Scientist: How does a small helical protein grip a surface that mixes greasy side chains, charges of both signs and exposed loop backbone? The target is the molybdopterin synthase sulfur carrier subunit from Ochrophyta.

Its sequence is: MSIEVKVLLFASAREAAGNISETSISLDEGATTATFRRVMAEKYPGLSSLVLDEDSLTLALNEEYIESEVVLKNGDTIALIPPISGG

The starting 70-residue minibinder is: SMSIKEKEQQIIQEAIDLKEQIEKEGEKNVSEKTKRNGEDLLRGLRILKIKLDSPEARKAVKKIKRVLAQ

Folding the sequences together gives this model.
């Protein structure tokens, strides 16, 4: 079974994805935030260096930054919020 | 790496910095890049439910909202 995850892209993440500020992806049930990072890097190659670098990009899940790997659920929202006004 | 609280404060500081950029460009002549950054910033603040605990932060967000509304 698959789950649907909503993805919100900000600043350099939006630009790297081709000026897409919102999208959805399907993941296998049981997928984690690590799985999410890999799928996003594959689907949006311009994002790969950003999403695969856990030190530079902290994910926000359902309106809160997370610091650890989490199992995702259908309907979860992940936001990619790199620095907005810098560089 | 930065803590969650430090990342939230970074976003607040980015709002303050963006207000300064708006003032540098001129409130009536704000570039499309600066407007886009403002939209992203307000969206981030709303989505993460970040509280604006200082008058400086509240003034910055107010100016950004005014510029985007014109």

Colleague: All structures and binding effects here are computed predictions, not experimental measurements.

Scientist: What does the binder swap E14A do?

Colleague: Glu14, in helix 1, lies against target Pro83, Ile84 and Ser85 and hydrogen-bonds to Ile84's backbone. The swap is predicted to impair binding. No reliable pose emerges, perhaps because alanine cannot make that bond and nothing here compensates.

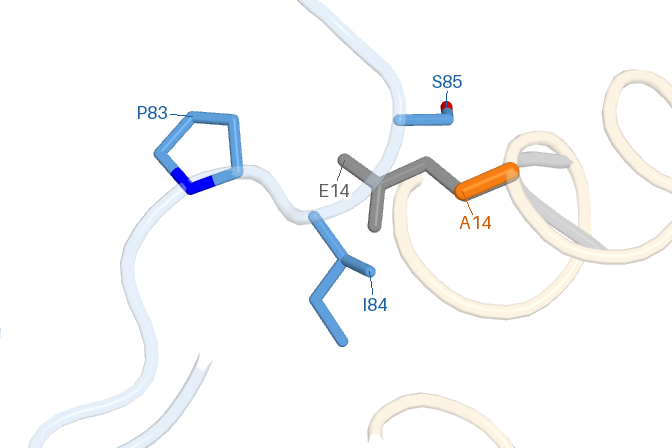
E14A overlaid on the earlier pose, with the old side chain gray, the new one orange, and target Pro83, Ile84 and Ser85 blue. Dashes in these pictures mark polar contacts in a single prediction; a bond that most other predictions lack is treated as absent in the text.

Scientist: And M2I?

Colleague: Met2, in a binder loop, has no consistent target contact. Predicted affinity decreases sharply. The mutant's placement is uncertain, and the contacts don't explain why.

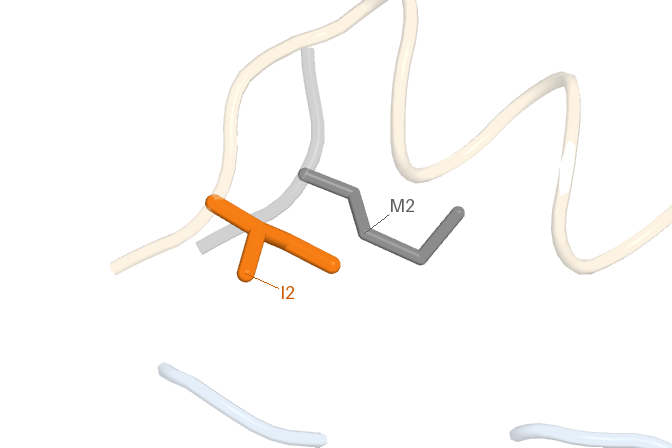
M2I, with no target residue close enough to draw.

Scientist: What about I4K?

Colleague: Ile4, in helix 1, rests on target Tyr65 and Glu67. This mutant is inferior by the score. It has no dependable pose, possibly because flexible lysine replaces that packing poorly.

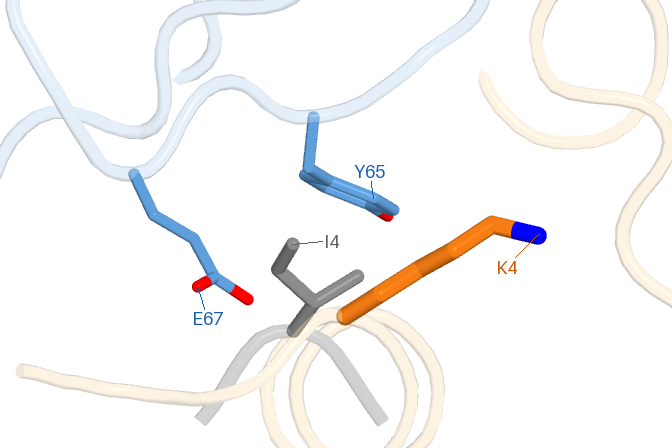
I4K beside target Tyr65 and Glu67.

Scientist: S3N together with N37W?

Colleague: Loop residue Ser3 grazes target Glu67, and Asn37 in helix 2 grazes target Ile84. Predicted affinity decreases. The pose is unresolved; tryptophan may crowd the target loop, but either swap could be responsible.

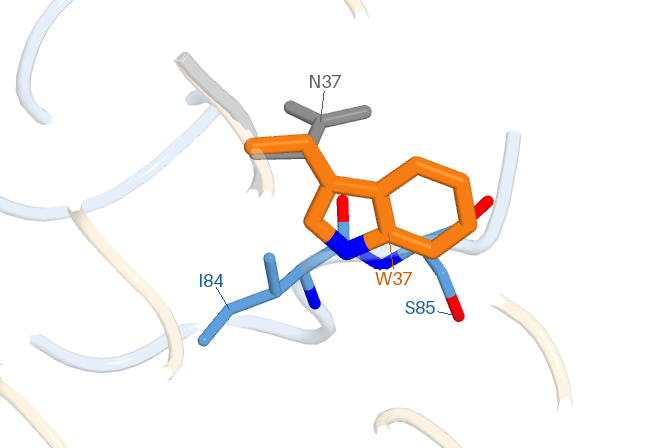
N37W overlaid on the earlier pose, near target Ile84 and Ser85.

Scientist: How does R43E fare?

Colleague: Arg43, in helix 2, leans on target Phe10 and hydrogen-bonds to the backbone of target Leu9 and Ser21. The reversal is predicted to impair binding. No clear pose remains, plausibly because glutamate cannot donate those bonds.

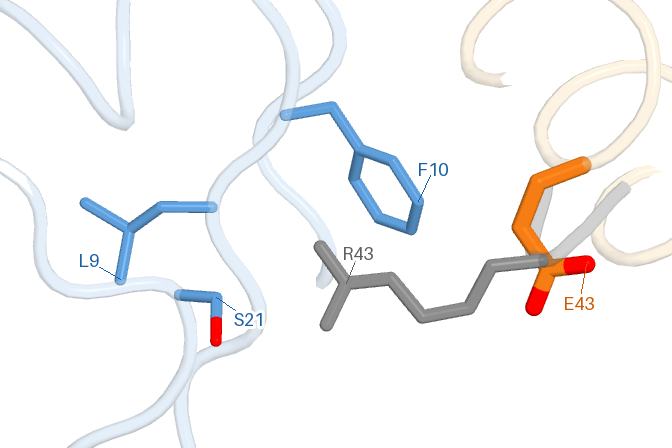
R43E with target Leu9, Phe10 and Ser21.

Scientist: And I4R with N37G?

Colleague: Ile4 contacts target Tyr65 and Glu67, while Asn37 brushes target Ile84. By the score, the pair is far inferior. Docking is uncertain; glycine may loosen helix 2, though its effect isn't isolated.

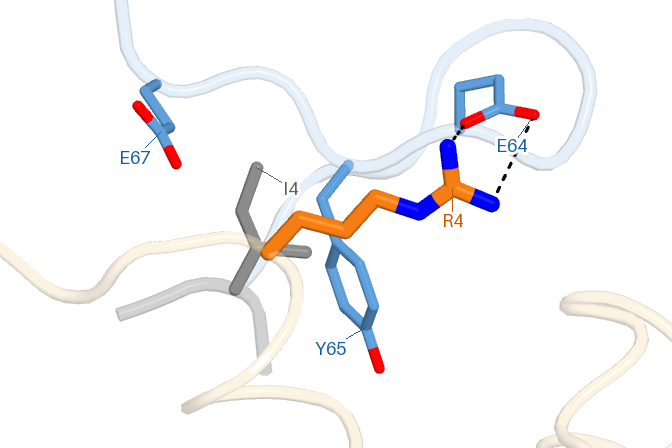
I4R near target Glu64, Tyr65 and Glu67.

Scientist: What of R36P, L41V and L48K?

Colleague: Along helix 2, Arg36 touches the like-charged target Arg14, Leu41 meets target Ile84, and Leu48 nestles against target Glu63, Glu64, Tyr65 and Ile81. Predicted affinity decreases greatly. Without a trustworthy pose, I can only suspect that proline distorts the helix or lysine buries a charge.

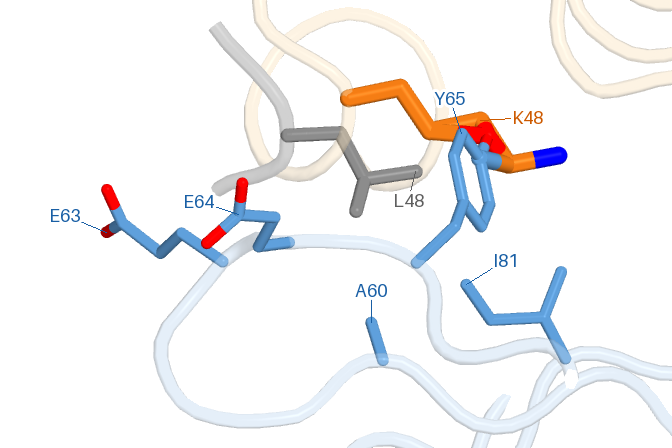
L48K among target Ala60, Glu63, Glu64, Tyr65 and Ile81.

Scientist: E14Y, R36T and R43W together?

Colleague: Glu14 contacts the target's Pro83 to Ser85 stretch, Arg36 its Arg14, and Arg43 its Leu9, Phe10 and Ser21. The combination is inferior by the score. It cannot be placed reliably, perhaps because bulky rings disrupt hydrogen bonds to the target backbone.

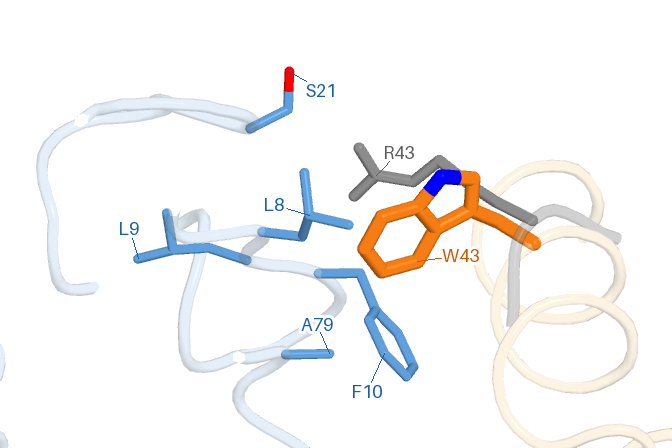
R43W with target Leu8, Leu9, Phe10, Ser21 and Ala79.

Scientist: How about M2Y, I4N and D40L?

Colleague: Met2 has no steady partner, and Ile4 meets target Tyr65 and Glu67. Asp40, in helix 2, touches the target's Phe10 and Ile84, hydrogen-bonds to its Ala11 backbone and salt-bridges its Arg14. These swaps are predicted to impair binding severely. The pose is doubtful; losing aspartate's polar bonds is one possible cause.

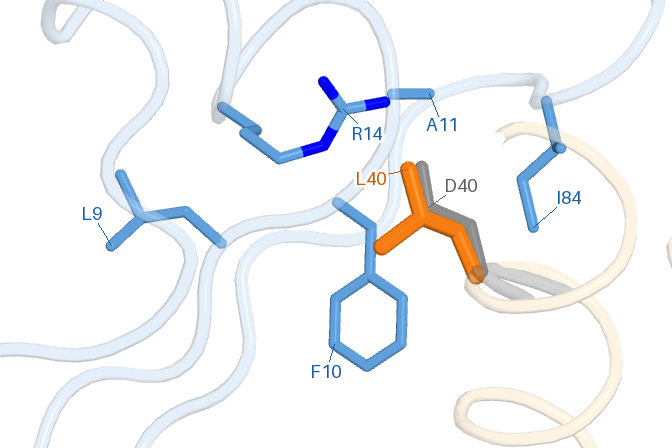
D40L overlaid on the earlier pose, with target Leu9, Phe10, Ala11, Arg14 and Ile84.

Scientist: And I11L with R36E?

Colleague: Ile11, in helix 1, rests on target Tyr65, and Arg36 sits against target Arg14. Predicted affinity increases over the start, making this the best design so far. Glu36 salt-bridges target Arg14, although target Glu15 is close. Leu11 skims target Tyr65, Ile81 and Ile84, and binder Glu8 reaches Tyr65. Turning repulsion into attraction probably helps, but the swaps aren't separated.

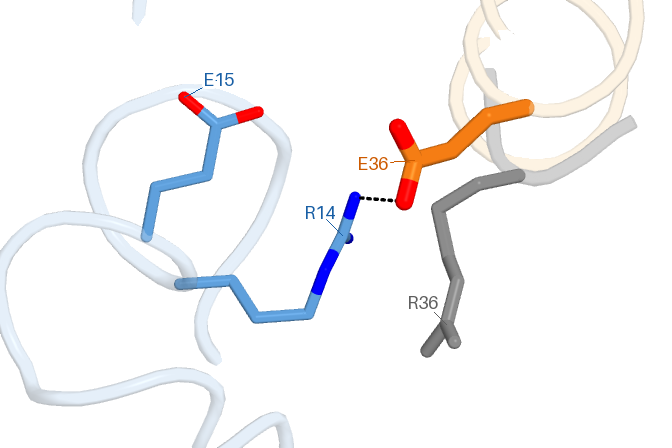
R36E beside target Arg14 and Glu15.

Scientist: On that background, K7I, D40P and L48Y?

Colleague: Lys7, in helix 1, contacts target Thr58 and Tyr65. Asp40 bonds to target Ala11 and Arg14, and Leu48 fills the patch around target Tyr65 and Ile81. The mutant is far inferior by the score. No convincing pose appears; proline may break the helix, and tyrosine may be too large.

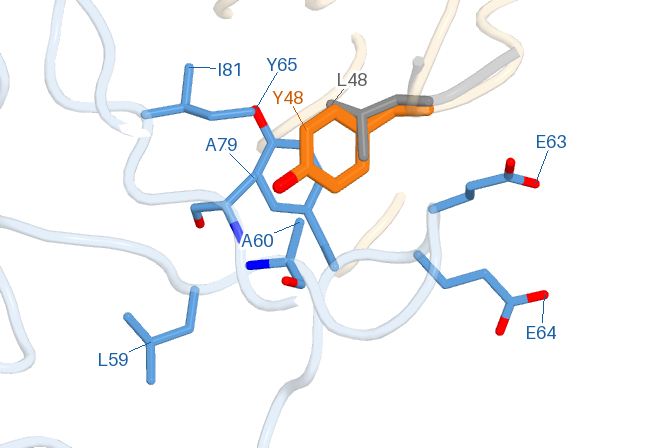
L48Y overlaid on the earlier pose, with target Leu59, Ala60, Glu63, Glu64, Tyr65, Ala79 and Ile81.

Scientist: What does I4R do alone?

Colleague: Here Ile4 lies against target Tyr65 and Glu67, with a backbone hydrogen bond to the latter. Predicted affinity decreases steeply. Placement becomes unreliable, suggesting that this version depends on those contacts.

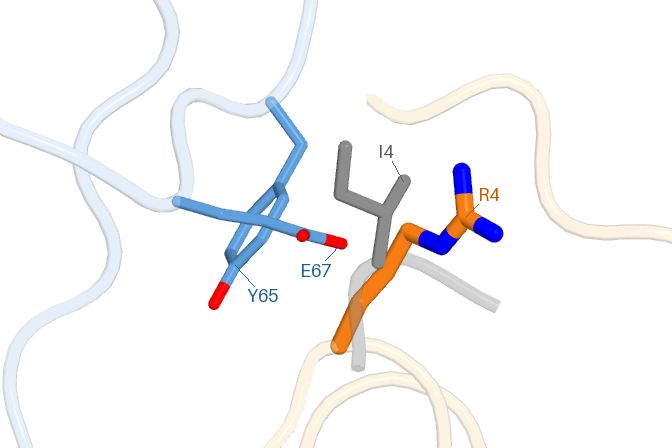
I4R beside target Tyr65 and Glu67.

Scientist: What about E14A, Q21N and G44A?

Colleague: Glu14 touches target Pro83 and bonds to target Ile84's backbone. Gln21, in helix 1, lacks a steady contact, and Gly44, in helix 2, grazes target Phe10. The trio is predicted to improve binding and is carried forward.

Ala44 fits against target Phe10 and Ile81, Asn21 meets target Gly87, and Ala14 only brushes target Ile84 to Gly86. Binder Leu11 settles on target Ile84, while binder Asp17 and Leu18 engage target Gly86, Leu18 through a backbone-to-backbone hydrogen bond. Ile4 loses its bond to target Glu67, Lys7 its packing on target Thr58, and Asn37 its packing on target Ile84. Ala44 may fill a gap while Ala14 makes room for the target's tail, but no swap earns individual credit, and E14A alone is inferior in the starting design.

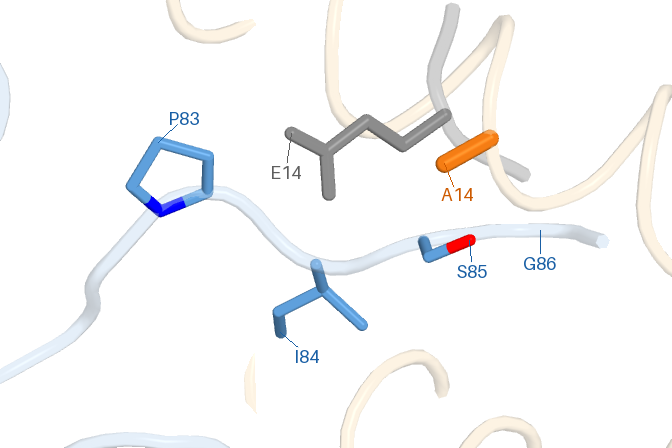
E14A with target Pro83, Ile84, Ser85 and Gly86.

Scientist: And I4R on this background?

Colleague: Ile4 still rests on target Tyr65 and Glu67. The mutant is far superior by the score and becomes the best design so far. Arg4 keeps only Tyr65, which binder Glu8 releases. Binder Lys7 and Lys49 gain hydrogen bonds to the backbones of target Glu54 and Glu63 respectively, and binder Leu48 reaches target Thr58. With the Glu67 bond already gone, isoleucine may be dispensable, though the contacts don't fully explain the reversal.

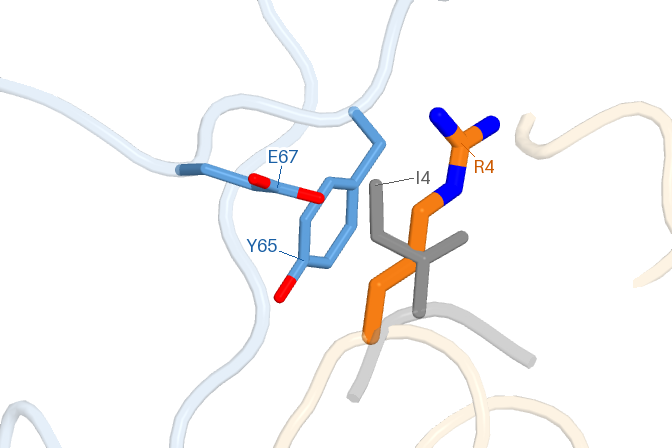
I4R with target Tyr65 and Glu67.

Scientist: How do M2L, A14I and N37S fare?

Colleague: Met2 now has a backbone hydrogen bond with target Asp55, Ala14 skims target Ile84 to Gly86, and Asn37 bonds to target Ser85's backbone. Predicted affinity decreases greatly. Leu2 loses contact, Ser37 keeps the bond, and Ile14 presses on target Ile84. Binder Leu11 loses Ile84, and binder Lys7 its bonds to target Glu54 and Leu57, although binder Glu8 and Lys49 gain packing. The larger Ile14 may push the interface out of register, but the other swaps could contribute.

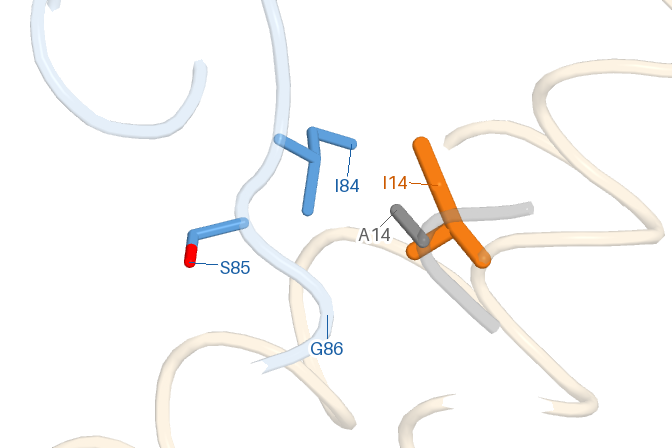
A14I near target Ile84, Ser85 and Gly86.

Scientist: And S3V with K33H?

Colleague: Ser3 lightly touches target Tyr65, and Lys33, in helix 2, salt-bridges target Glu15. The pair is predicted to impair binding strongly. Val3 retains the light touch, but His33 has no steady partner. Lys7's bond to target Glu54, Leu18's bond to target Gly86 and Asp40's packing on target Ile84 also disappear. Histidine is shorter and mostly neutral, so the lost salt bridge is a likely, unproven cause.

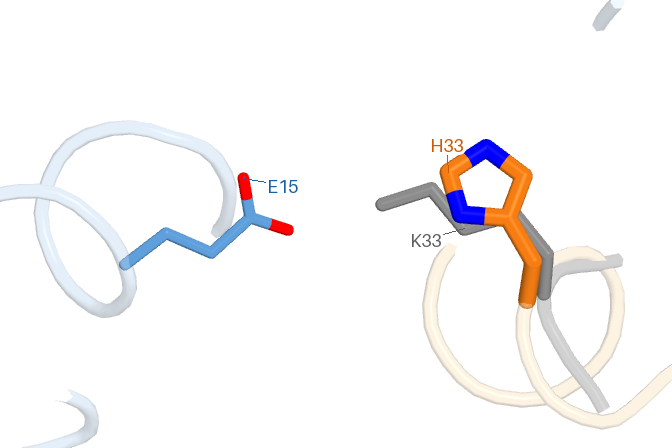
K33H beside target Glu15.

Scientist: Which design is best overall?

Colleague: The one carrying I4R, I11L, E14A, Q21N, R36E and G44A. It is far superior to the start by the score, with a confidently predicted interface.

Its sequence is: SMSRKEKEQQLIQAAIDLKENIEKEGEKNVSEKTKENGEDLLRALRILKIKLDSPEARKAVKKIKRVLAQ

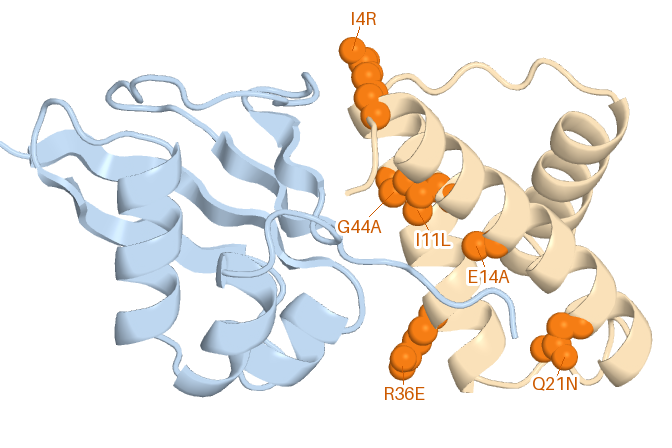
The final complex, with the target pale blue, the binder pale orange and side chains differing from the start as orange spheres.

Scientist: So what does this target want from a binder?

Colleague: The predictions favor a nonpolar center: binder Leu11 and Leu41 on target Ile84, Ala44 and Ile47 on target Phe10, and Leu48 on target Thr58, Tyr65 and Ile81. Binder Arg4 and Arg43 lay long side chains against target Tyr65 and Phe10 respectively.

Around that, they favor complementary charges: binder Asp40 with target Arg14, Lys33 with target Glu15, and Lys49 with target Glu63. Binder Glu36 avoids a positive charge beside target Arg14, though their salt bridge is absent from the final model. Binder Lys7, Leu18 and Asn37 hydrogen-bond to exposed target backbone, and Met2 holds target Asp55 through a backbone bond.

Mutants with prolines in helix 2, bulky residues at binder position 14, or replacements for Met2, Lys33, Asp40, Arg43 or Leu48 are disfavored, though mostly in combinations. Arg4 and Ala14 are favored only alongside other swaps, so each position needs judging in its own background.